Designing a minibinder against a YdhG-like protein

How can a small protein cover exposed aromatic rings while also satisfying the positive charges around them? Rings offer surface for nonpolar packing, whereas lysines and arginines need water or polar partners. That is the problem posed by our site on a YdhG-like domain-containing protein from the Terrabacteria group.

Target sequence: MEVDDYISSYPGEIQEILQEVRRRIHEAVPGAGEKTSYRIPTFTLDGKYFVYMAAWKKHLSVYPVPAGMEQELAPYLAAKGTLRFMFDKPIPYELIAEVAKRLAGNRR

Starting binder, 94 residues: SKKKKEKALKKFAEAIADAVLEYNEDYEDDIDDIVEGYKNMGINLDKIASIKRLIKKLGLVEEDEEIDEDEVMEVLMELLMYTREAVKEKKAAQ

In silico complex, binder last:
Amino acid sequence: MEVDDYISSYPGEIQEILQEVRRRIHEAVPGAGEKTSYRIPTFTLDGKYFVYMAAWKKHLSVYPVPAGMEQELAPYLAAKGTLRFMFDKPIPYELIAEVAKRLAGNRR
Amino acid sequence: SKKKKEKALKKFAEAIADAVLEYNEDYEDDIDDIVEGYKNMGINLDKIASIKRLIKKLGLVEEDEEIDEDEVMEVLMELLMYTREAVKEKKAAQ
Repeated sequence: MEVDDYISSYPGEIQEILQEVRRRIHEAVPGAGEKTSYRIPTFTLDGKYFVYMAAWKKHLSVYPVPAGMEQELAPYLAAKGTLRFMFDKPIPYELIAEVAKRLAGNRR
Repeated sequence: SKKKKEKALKKFAEAIADAVLEYNEDYEDDIDDIVEGYKNMGINLDKIASIKRLIKKLGLVEEDEEIDEDEVMEVLMELLMYTREAVKEKKAAQ
């Protein structure tokens, strides 16, 4: 399953959100690639994953949670290792991009 | 009971972490590596019914709760992240 196929399976409003997150991640992490890991959109650097995203019924989830951003991310912490962003609230694209940048920097 | 399910979840996560680290010398903290650990434990993550039984047994959803495939997959992702943390903790202790 390609990331494009994943995104196209959702309603247009959700597709727009997912495409903007995707665009912001590529902007924040030059050279990032894409794949799916266990049916979930996955961003890679040098062939190694650094961040996942998934759309659910009412929210976007981003995995995992990077260290060092605890205060900024506290409103979005959900289950262990999970950031949750409700579709009916403003999506903090800049924060998500910073999460991706932090996670990419932690890869070896 | 709630305590029984919490104990079962912890025991399960430790078993997955053992399987991941014992049988995957190339572990790179990827969700695919975690899924391989489940496979090596004989758990079929390609069947929704199998996943549903697992997450109910572990107390992540109620036994009589009706959940659709989307909710099953979301809860599975939370379980995978939980077991990923167990792997990280076990690796750090080594």

All structures and binding effects here are computed rather than measured, and may be mistaken. Every swap is made in the binder and judged against the parent sequence, meaning the best design so far.

Hypothetically, would R84K make this binder worse or better at binding? Result: Neither, in the prediction. In binder helix 4, lysine keeps arginine's hydrogen bond to target Tyr49 but gives up packing against target Pro64. Other contacts come and go, and the swap is not kept.

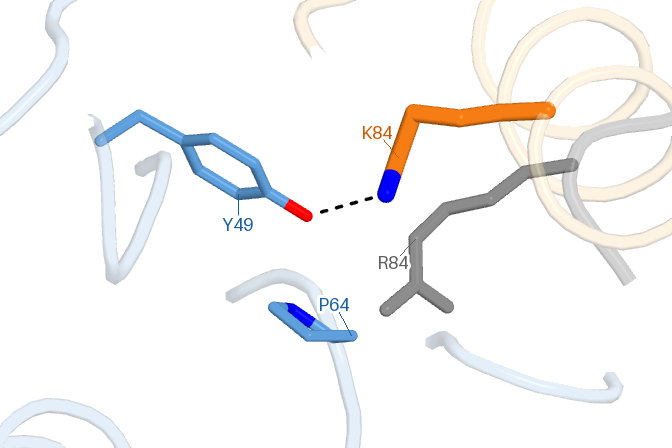
R84K beside target Tyr49 and Pro64, with the old side chain gray, the new one orange and target residues blue. These views use one predicted model apiece and draw its polar contacts as dashes; the discussion ignores those that don't recur across predictions.

How would you characterise the impact of M77E on the bound state? Result: It is predicted to be greatly destabilised. Binder Met77, in helix 4, lies against target Ile40, Trp56 and Tyr63. With glutamate, no reliable bound arrangement emerges, probably because burying a charge among these hydrophobic groups is costly.

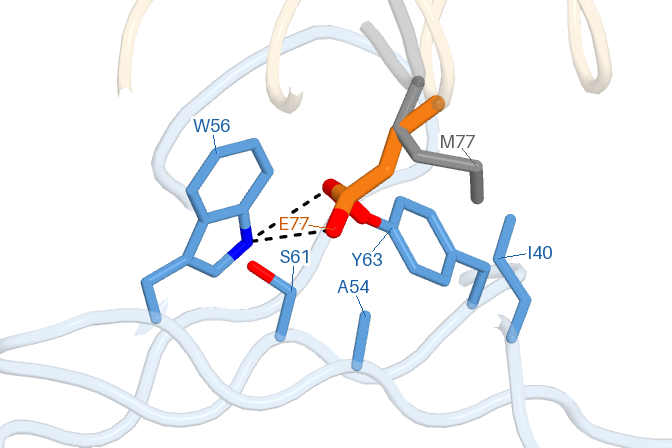
M77E among target Ile40, Trp56 and Tyr63.

Would you expect V75Y to help this binder engage the target? Result: Yes, it is predicted to help. Neither side chain at this helix 4 position touches the target consistently, and a few contacts with target Tyr38 and Tyr49 disappear elsewhere, so the contacts leave the gain unexplained. V75Y enters the parent sequence.

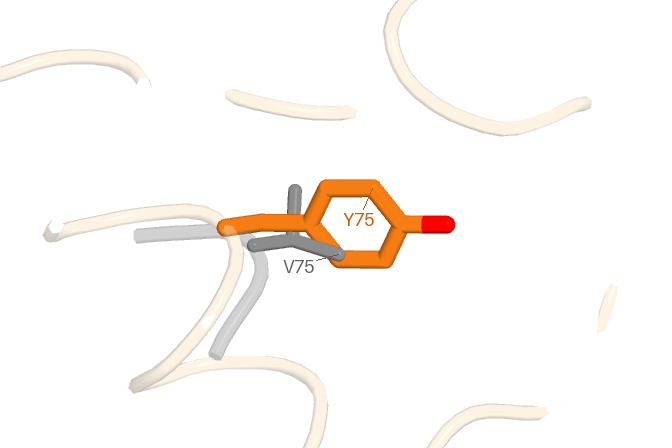
V75Y, with no target residue near enough to draw.

Is binding gained or reduced with E69N? Result: Neither; predicted binding is essentially unchanged. Binder Glu69, at the start of helix 4, forms a salt bridge with target Arg39 that asparagine loses. New hydrogen bonds from binder loops to target Tyr38 and Tyr49 may compensate. The parent sequence stands.

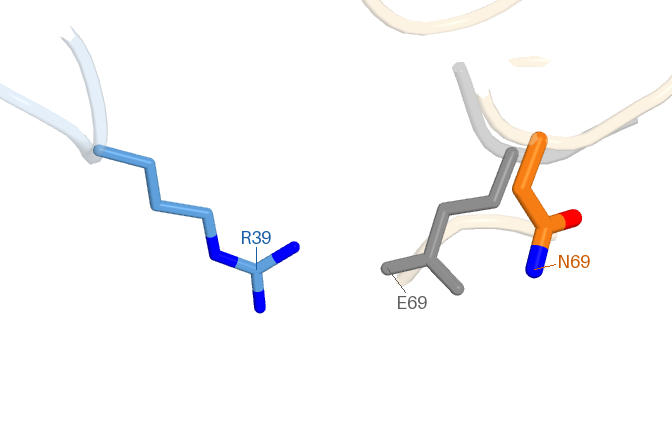
E69N near target Arg39.

Does the binder bind better with K10E, I31L and K88L together? Result: Yes, better, as modelled. In helix 1, binder Glu10 gains a salt bridge to target Lys80. In helix 2, binder Leu31 still packs against target Tyr52, adds target Tyr38, and moves its backbone hydrogen bond from the former to the latter. Binder position 88 has no lasting contact either way. All three are carried forward, and none can claim the credit alone.

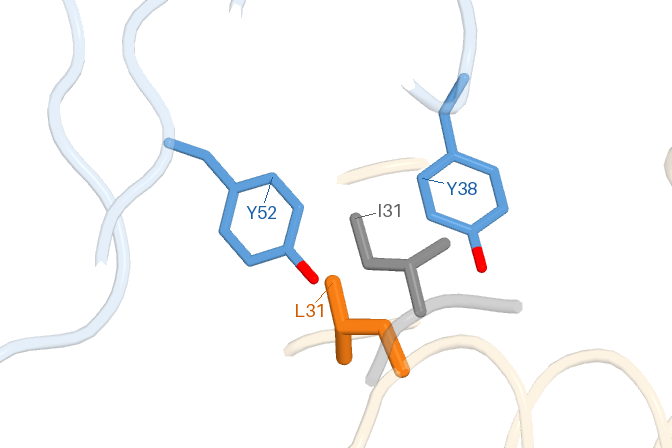
I31L with target Tyr38 and Tyr52.

Would I48L make this binder worse or better at binding? Result: Neither better nor worse, by prediction. Both isomers rest against target Arg39 from binder helix 3, suggesting that the placement of the branch matters little here. Isoleucine stays.

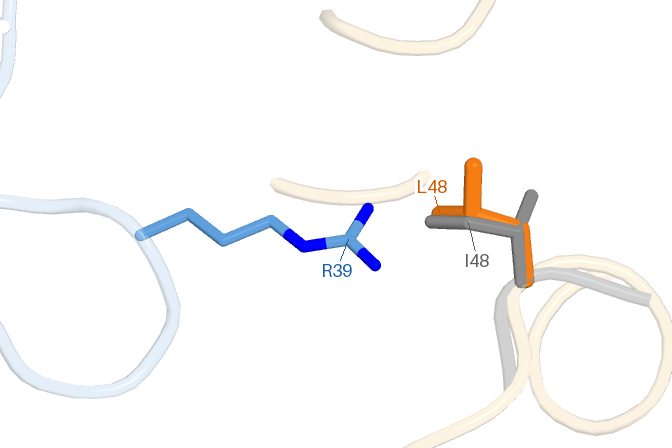
I48L beside target Arg39.

What do L31F, T83H and L88K do to the bound state? Result: The modelled complex is destabilised. Binder Phe31 packs against target Ser37, Tyr38 and Tyr52 but lacks leucine's backbone hydrogen bond. The salt bridge to target Lys80 and backbone bonds to target Arg107 also go. Binder positions 83 and 88 make no persistent contact, so the ring is a plausible cause, though this variant does not isolate it.

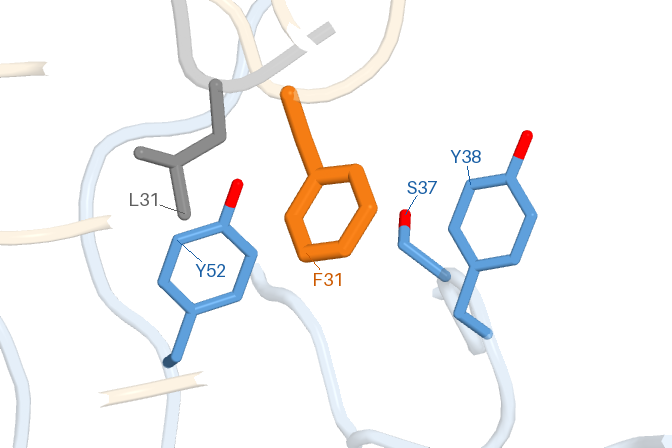
L31F with target Ser37, Tyr38 and Tyr52.

Would you expect L9K, Y23F and L31I to help engagement? Result: No, predicted engagement seems unaffected. The two helix 1 positions have no regular target partner before or after. Binder Ile31 keeps target Tyr52 but lets go of target Tyr38, so leucine's extra reach appears dispensable in this combination. None of these swaps is kept.

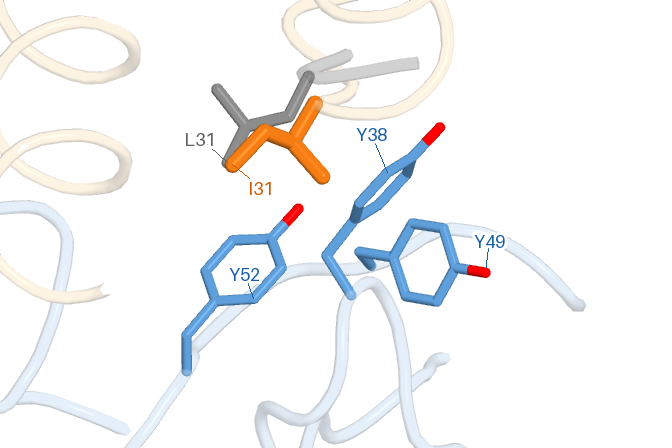
L31I near target Tyr38, Tyr49 and Tyr52.

Is binding gained or reduced with L76F? Result: Neither, according to the calculation. From helix 4, binder Phe76 reaches target Tyr38, which leucine does not, but binder Leu80 loses its contact with that ring. One contact seems to replace another, and the parent sequence stays.

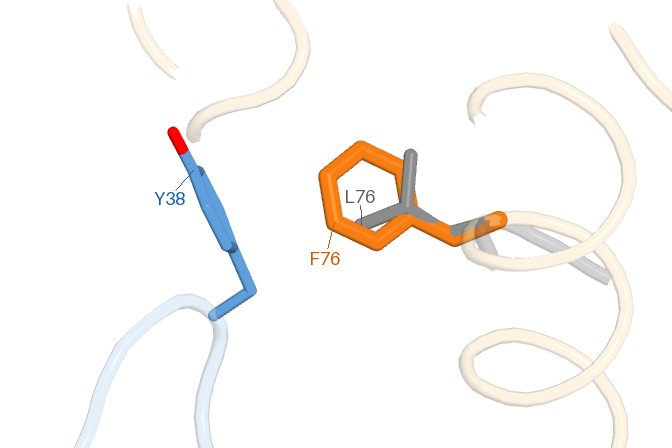
L76F beside target Tyr38.

Does the binder bind better with E69D? Result: No, it is expected to bind about the same. Aspartate keeps the charge but is shorter, and the salt bridge to target Arg39 disappears. As with asparagine, losing that bridge seems to cost little. Glutamate remains.

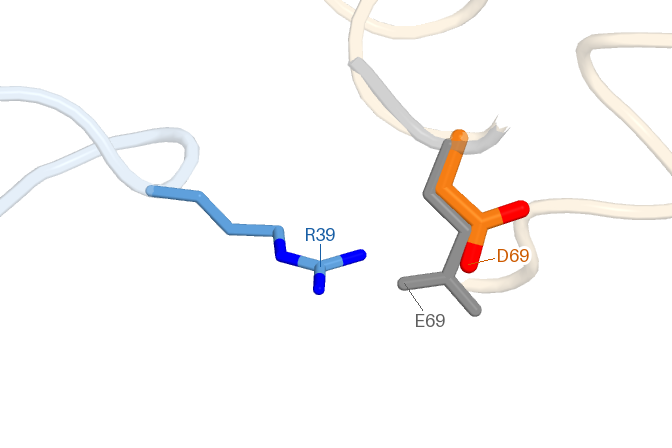
E69D near target Arg39.

Hypothetically, would M73E, E74L and R84E make binding worse or better? Result: Worse, in the model. In helix 4, binder Leu74 gives up glutamate's hydrogen bond to target His59 and salt bridge to target Arg84. Binder Glu73 takes over those partners but loses methionine's packing against target Tyr38 and Arg39, while binder Glu84 trades target Pro64 for Tyr49. The binder sits differently and loses bridges to target Lys48 and Lys80, perhaps the price of relocating the acid, though the swaps cannot be separated.

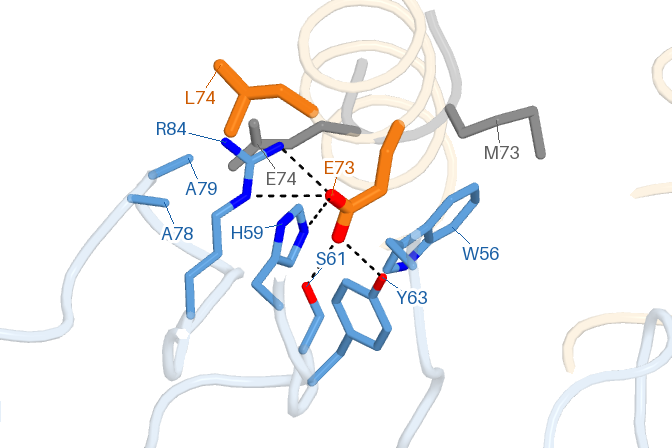
M73E and E74L near target Trp56, His59, Ala79 and Arg84, with the old binder laid onto the new pose.

How would you characterise the impact of L31I, E71P and R84M? Result: The bound state is predicted to be severely destabilised. In the parent sequence, Leu31 meets target Tyr38 and Tyr52, binder Glu71 pairs with target Lys57, and binder Arg84 touches target Pro64. The variant cannot be placed on the target with confidence. Proline removes a charge and might disturb the start of helix 4, but any of the swaps could contribute.

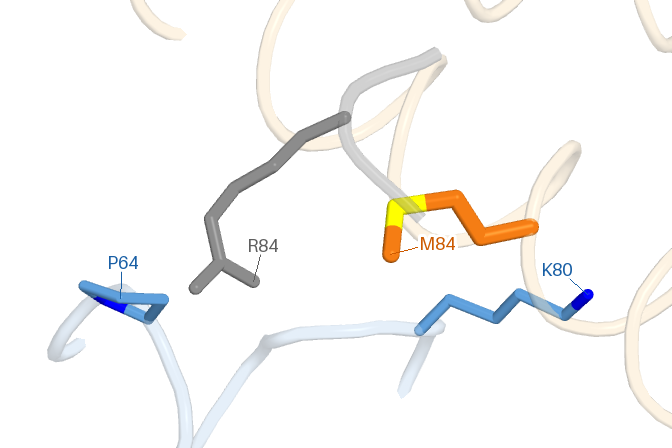
R84M near target Pro64 and Lys80, with the variant laid onto the earlier design's pose.

Would you expect E10L to help this binder engage the target? Result: Yes, the prediction is that it should. Binder Leu10 replaces the salt bridge to target Lys80 with packing against the same residue. Lysine has a long hydrocarbon stem, and covering it may be worth more than an ion pair that competes with water. E10L joins the parent sequence.

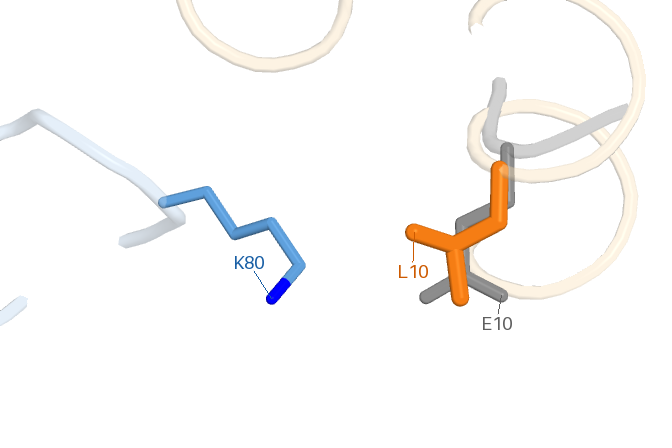
E10L beside target Lys80.

Is binding gained or reduced with E28W? Result: Reduced, as computed. Binder Glu28, in a loop, makes a salt bridge to target Lys48 and a backbone hydrogen bond to target Arg107. Tryptophan only grazes them, suggesting that this basic patch prefers an acid to a large ring.

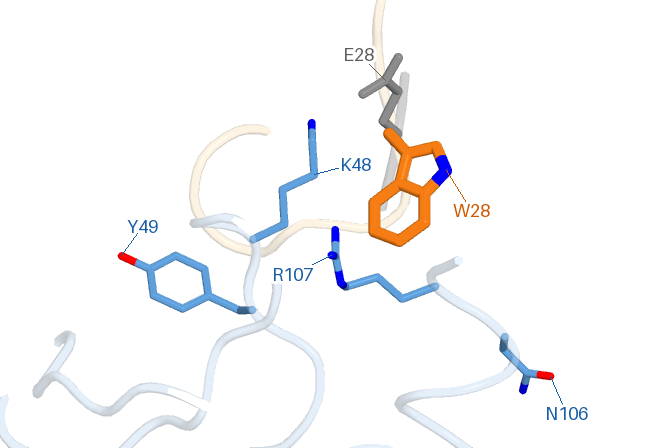
E28W near target Lys48, Tyr49, Asn106 and Arg107.

Does the binder bind better with L31F alone? Result: No, predicted binding is worse. Binder Leu31 now touches target Tyr38, Tyr49 and Tyr52. Phenylalanine keeps only the last two, and neighbouring binder Asp32 loses its hydrogen bonds to target Tyr38. Both variants carrying this ring fare worse, so it probably fits the space poorly.

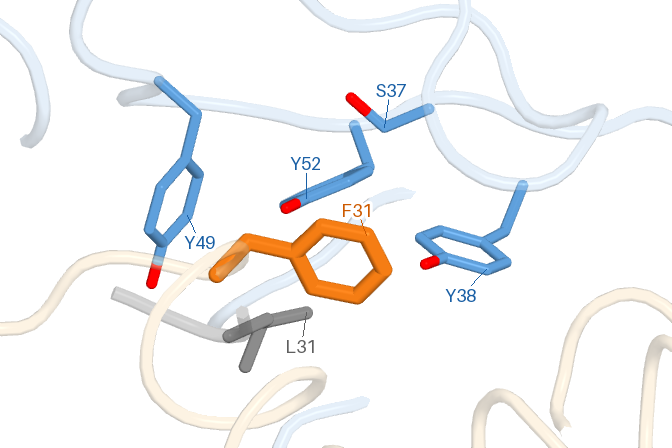
L31F among target Ser37, Tyr38, Tyr49 and Tyr52.

Would D70L, E74K and L80W make this binder worse or better? Result: Far worse, by prediction. In helix 4, binder Leu70 makes fuller contact with target Trp56, and binder Trp80 meets target Tyr38 as leucine does. Binder Lys74, however, loses the bonds to target His59 and Arg84. Putting a positive charge near that arginine is a likely cause, although it is not tested alone.

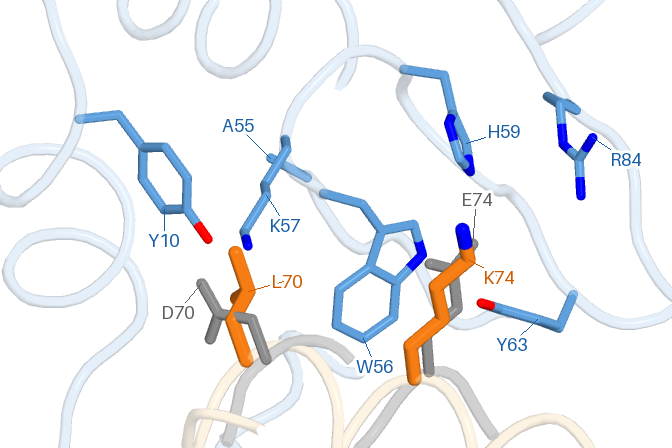
E74K and D70L near target Trp56, Lys57, His59 and Arg84.

What is the impact of E74D on the bound state? Result: It is strongly destabilised in the model. Binder Asp74 retains target Trp56, His59 and Arg84 as partners and even adds hydrogen bonds to target Ser61 and Tyr63. Yet binder Leu10 loses target Lys80, and binder Glu28 loses its bonds to target Lys48 and Arg107. The shorter acid may satisfy its neighbours at the expense of the wider fit.

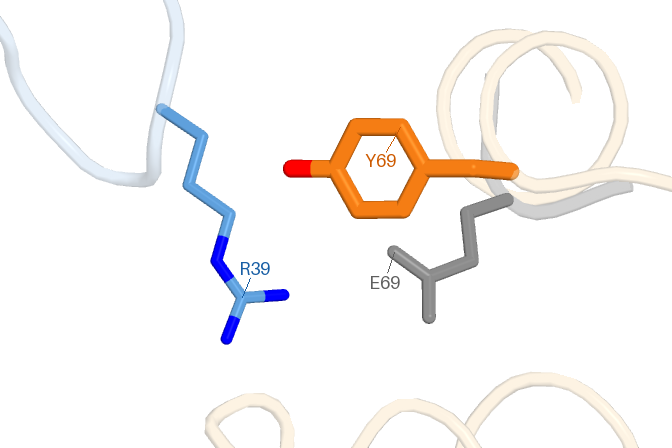
E74D among target Trp56, His59, Ser61, Tyr63 and Arg84.

Would you expect E69Y to help engagement? Result: No, it is expected to hinder it. Tyrosine lies against target Arg39 in place of the salt bridge. Since asparagine and aspartate lose that bridge harmlessly in earlier parent sequences, bulk is the likelier problem, and contacts with target Tyr38, Tyr49 and Lys80 are indeed lost elsewhere.

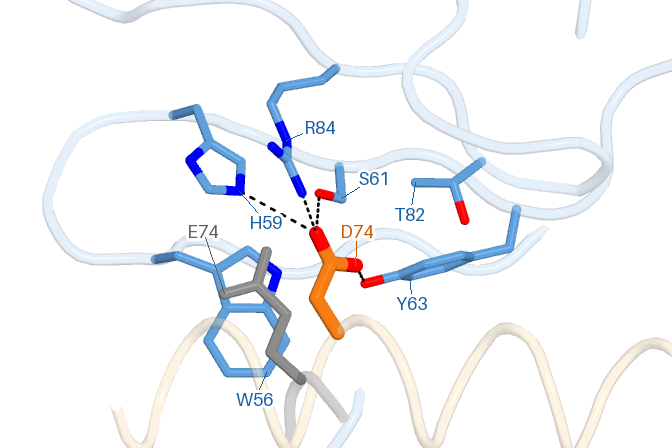
E69Y beside target Arg39.

Is binding gained or reduced with D68N? Result: Reduced, in the prediction. Binder Asp68, in the loop before helix 4, forms a salt bridge with target Lys57. Asparagine is similar in size but neutral and holds no target contact, which suggests that the charge matters here.

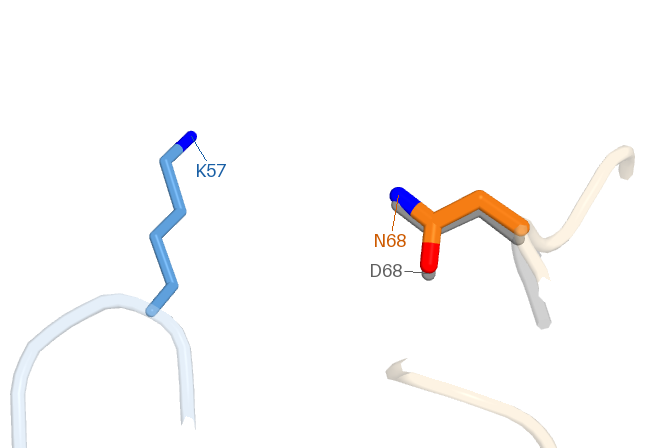
D68N near target Lys57.

The best design overall carries K10L (by way of glutamate), I31L, V75Y and K88L. It is predicted to bind far better than the starting binder, with a confidently modelled interface.

Final sequence: SKKKKEKALLKFAEAIADAVLEYNEDYEDDLDDIVEGYKNMGINLDKIASIKRLIKKLGLVEEDEEIDEDEVMEYLMELLMYTREAVLEKKAAQ

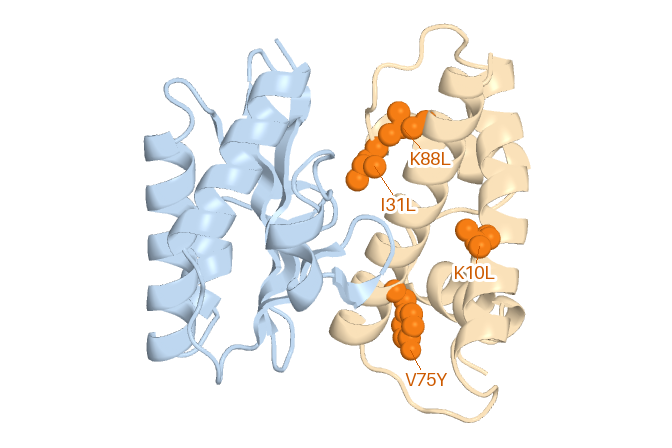
The final complex, with the target pale blue, the binder pale orange and side chains that differ from the start as orange spheres.

So what does this target want? The predictions favor flexible nonpolar side chains against its aromatic surface: methionine at binder position 77, where glutamate fares very poorly, and leucine, or perhaps isoleucine, rather than phenylalanine at 31. They also favor binder Leu10 against target Lys80, and binder Tyr75 for reasons the contacts do not reveal.

Around that packing, they favor well-placed acids: binder Glu74, at its full length, for target His59 and Arg84, binder Glu28 for target Lys48, and binder Asp68 for target Lys57. Binder position 69 tolerates smaller polar residues. The predictions argue against large rings at binder positions 28 and 69, and against adding local contacts at the expense of the rest of the interface.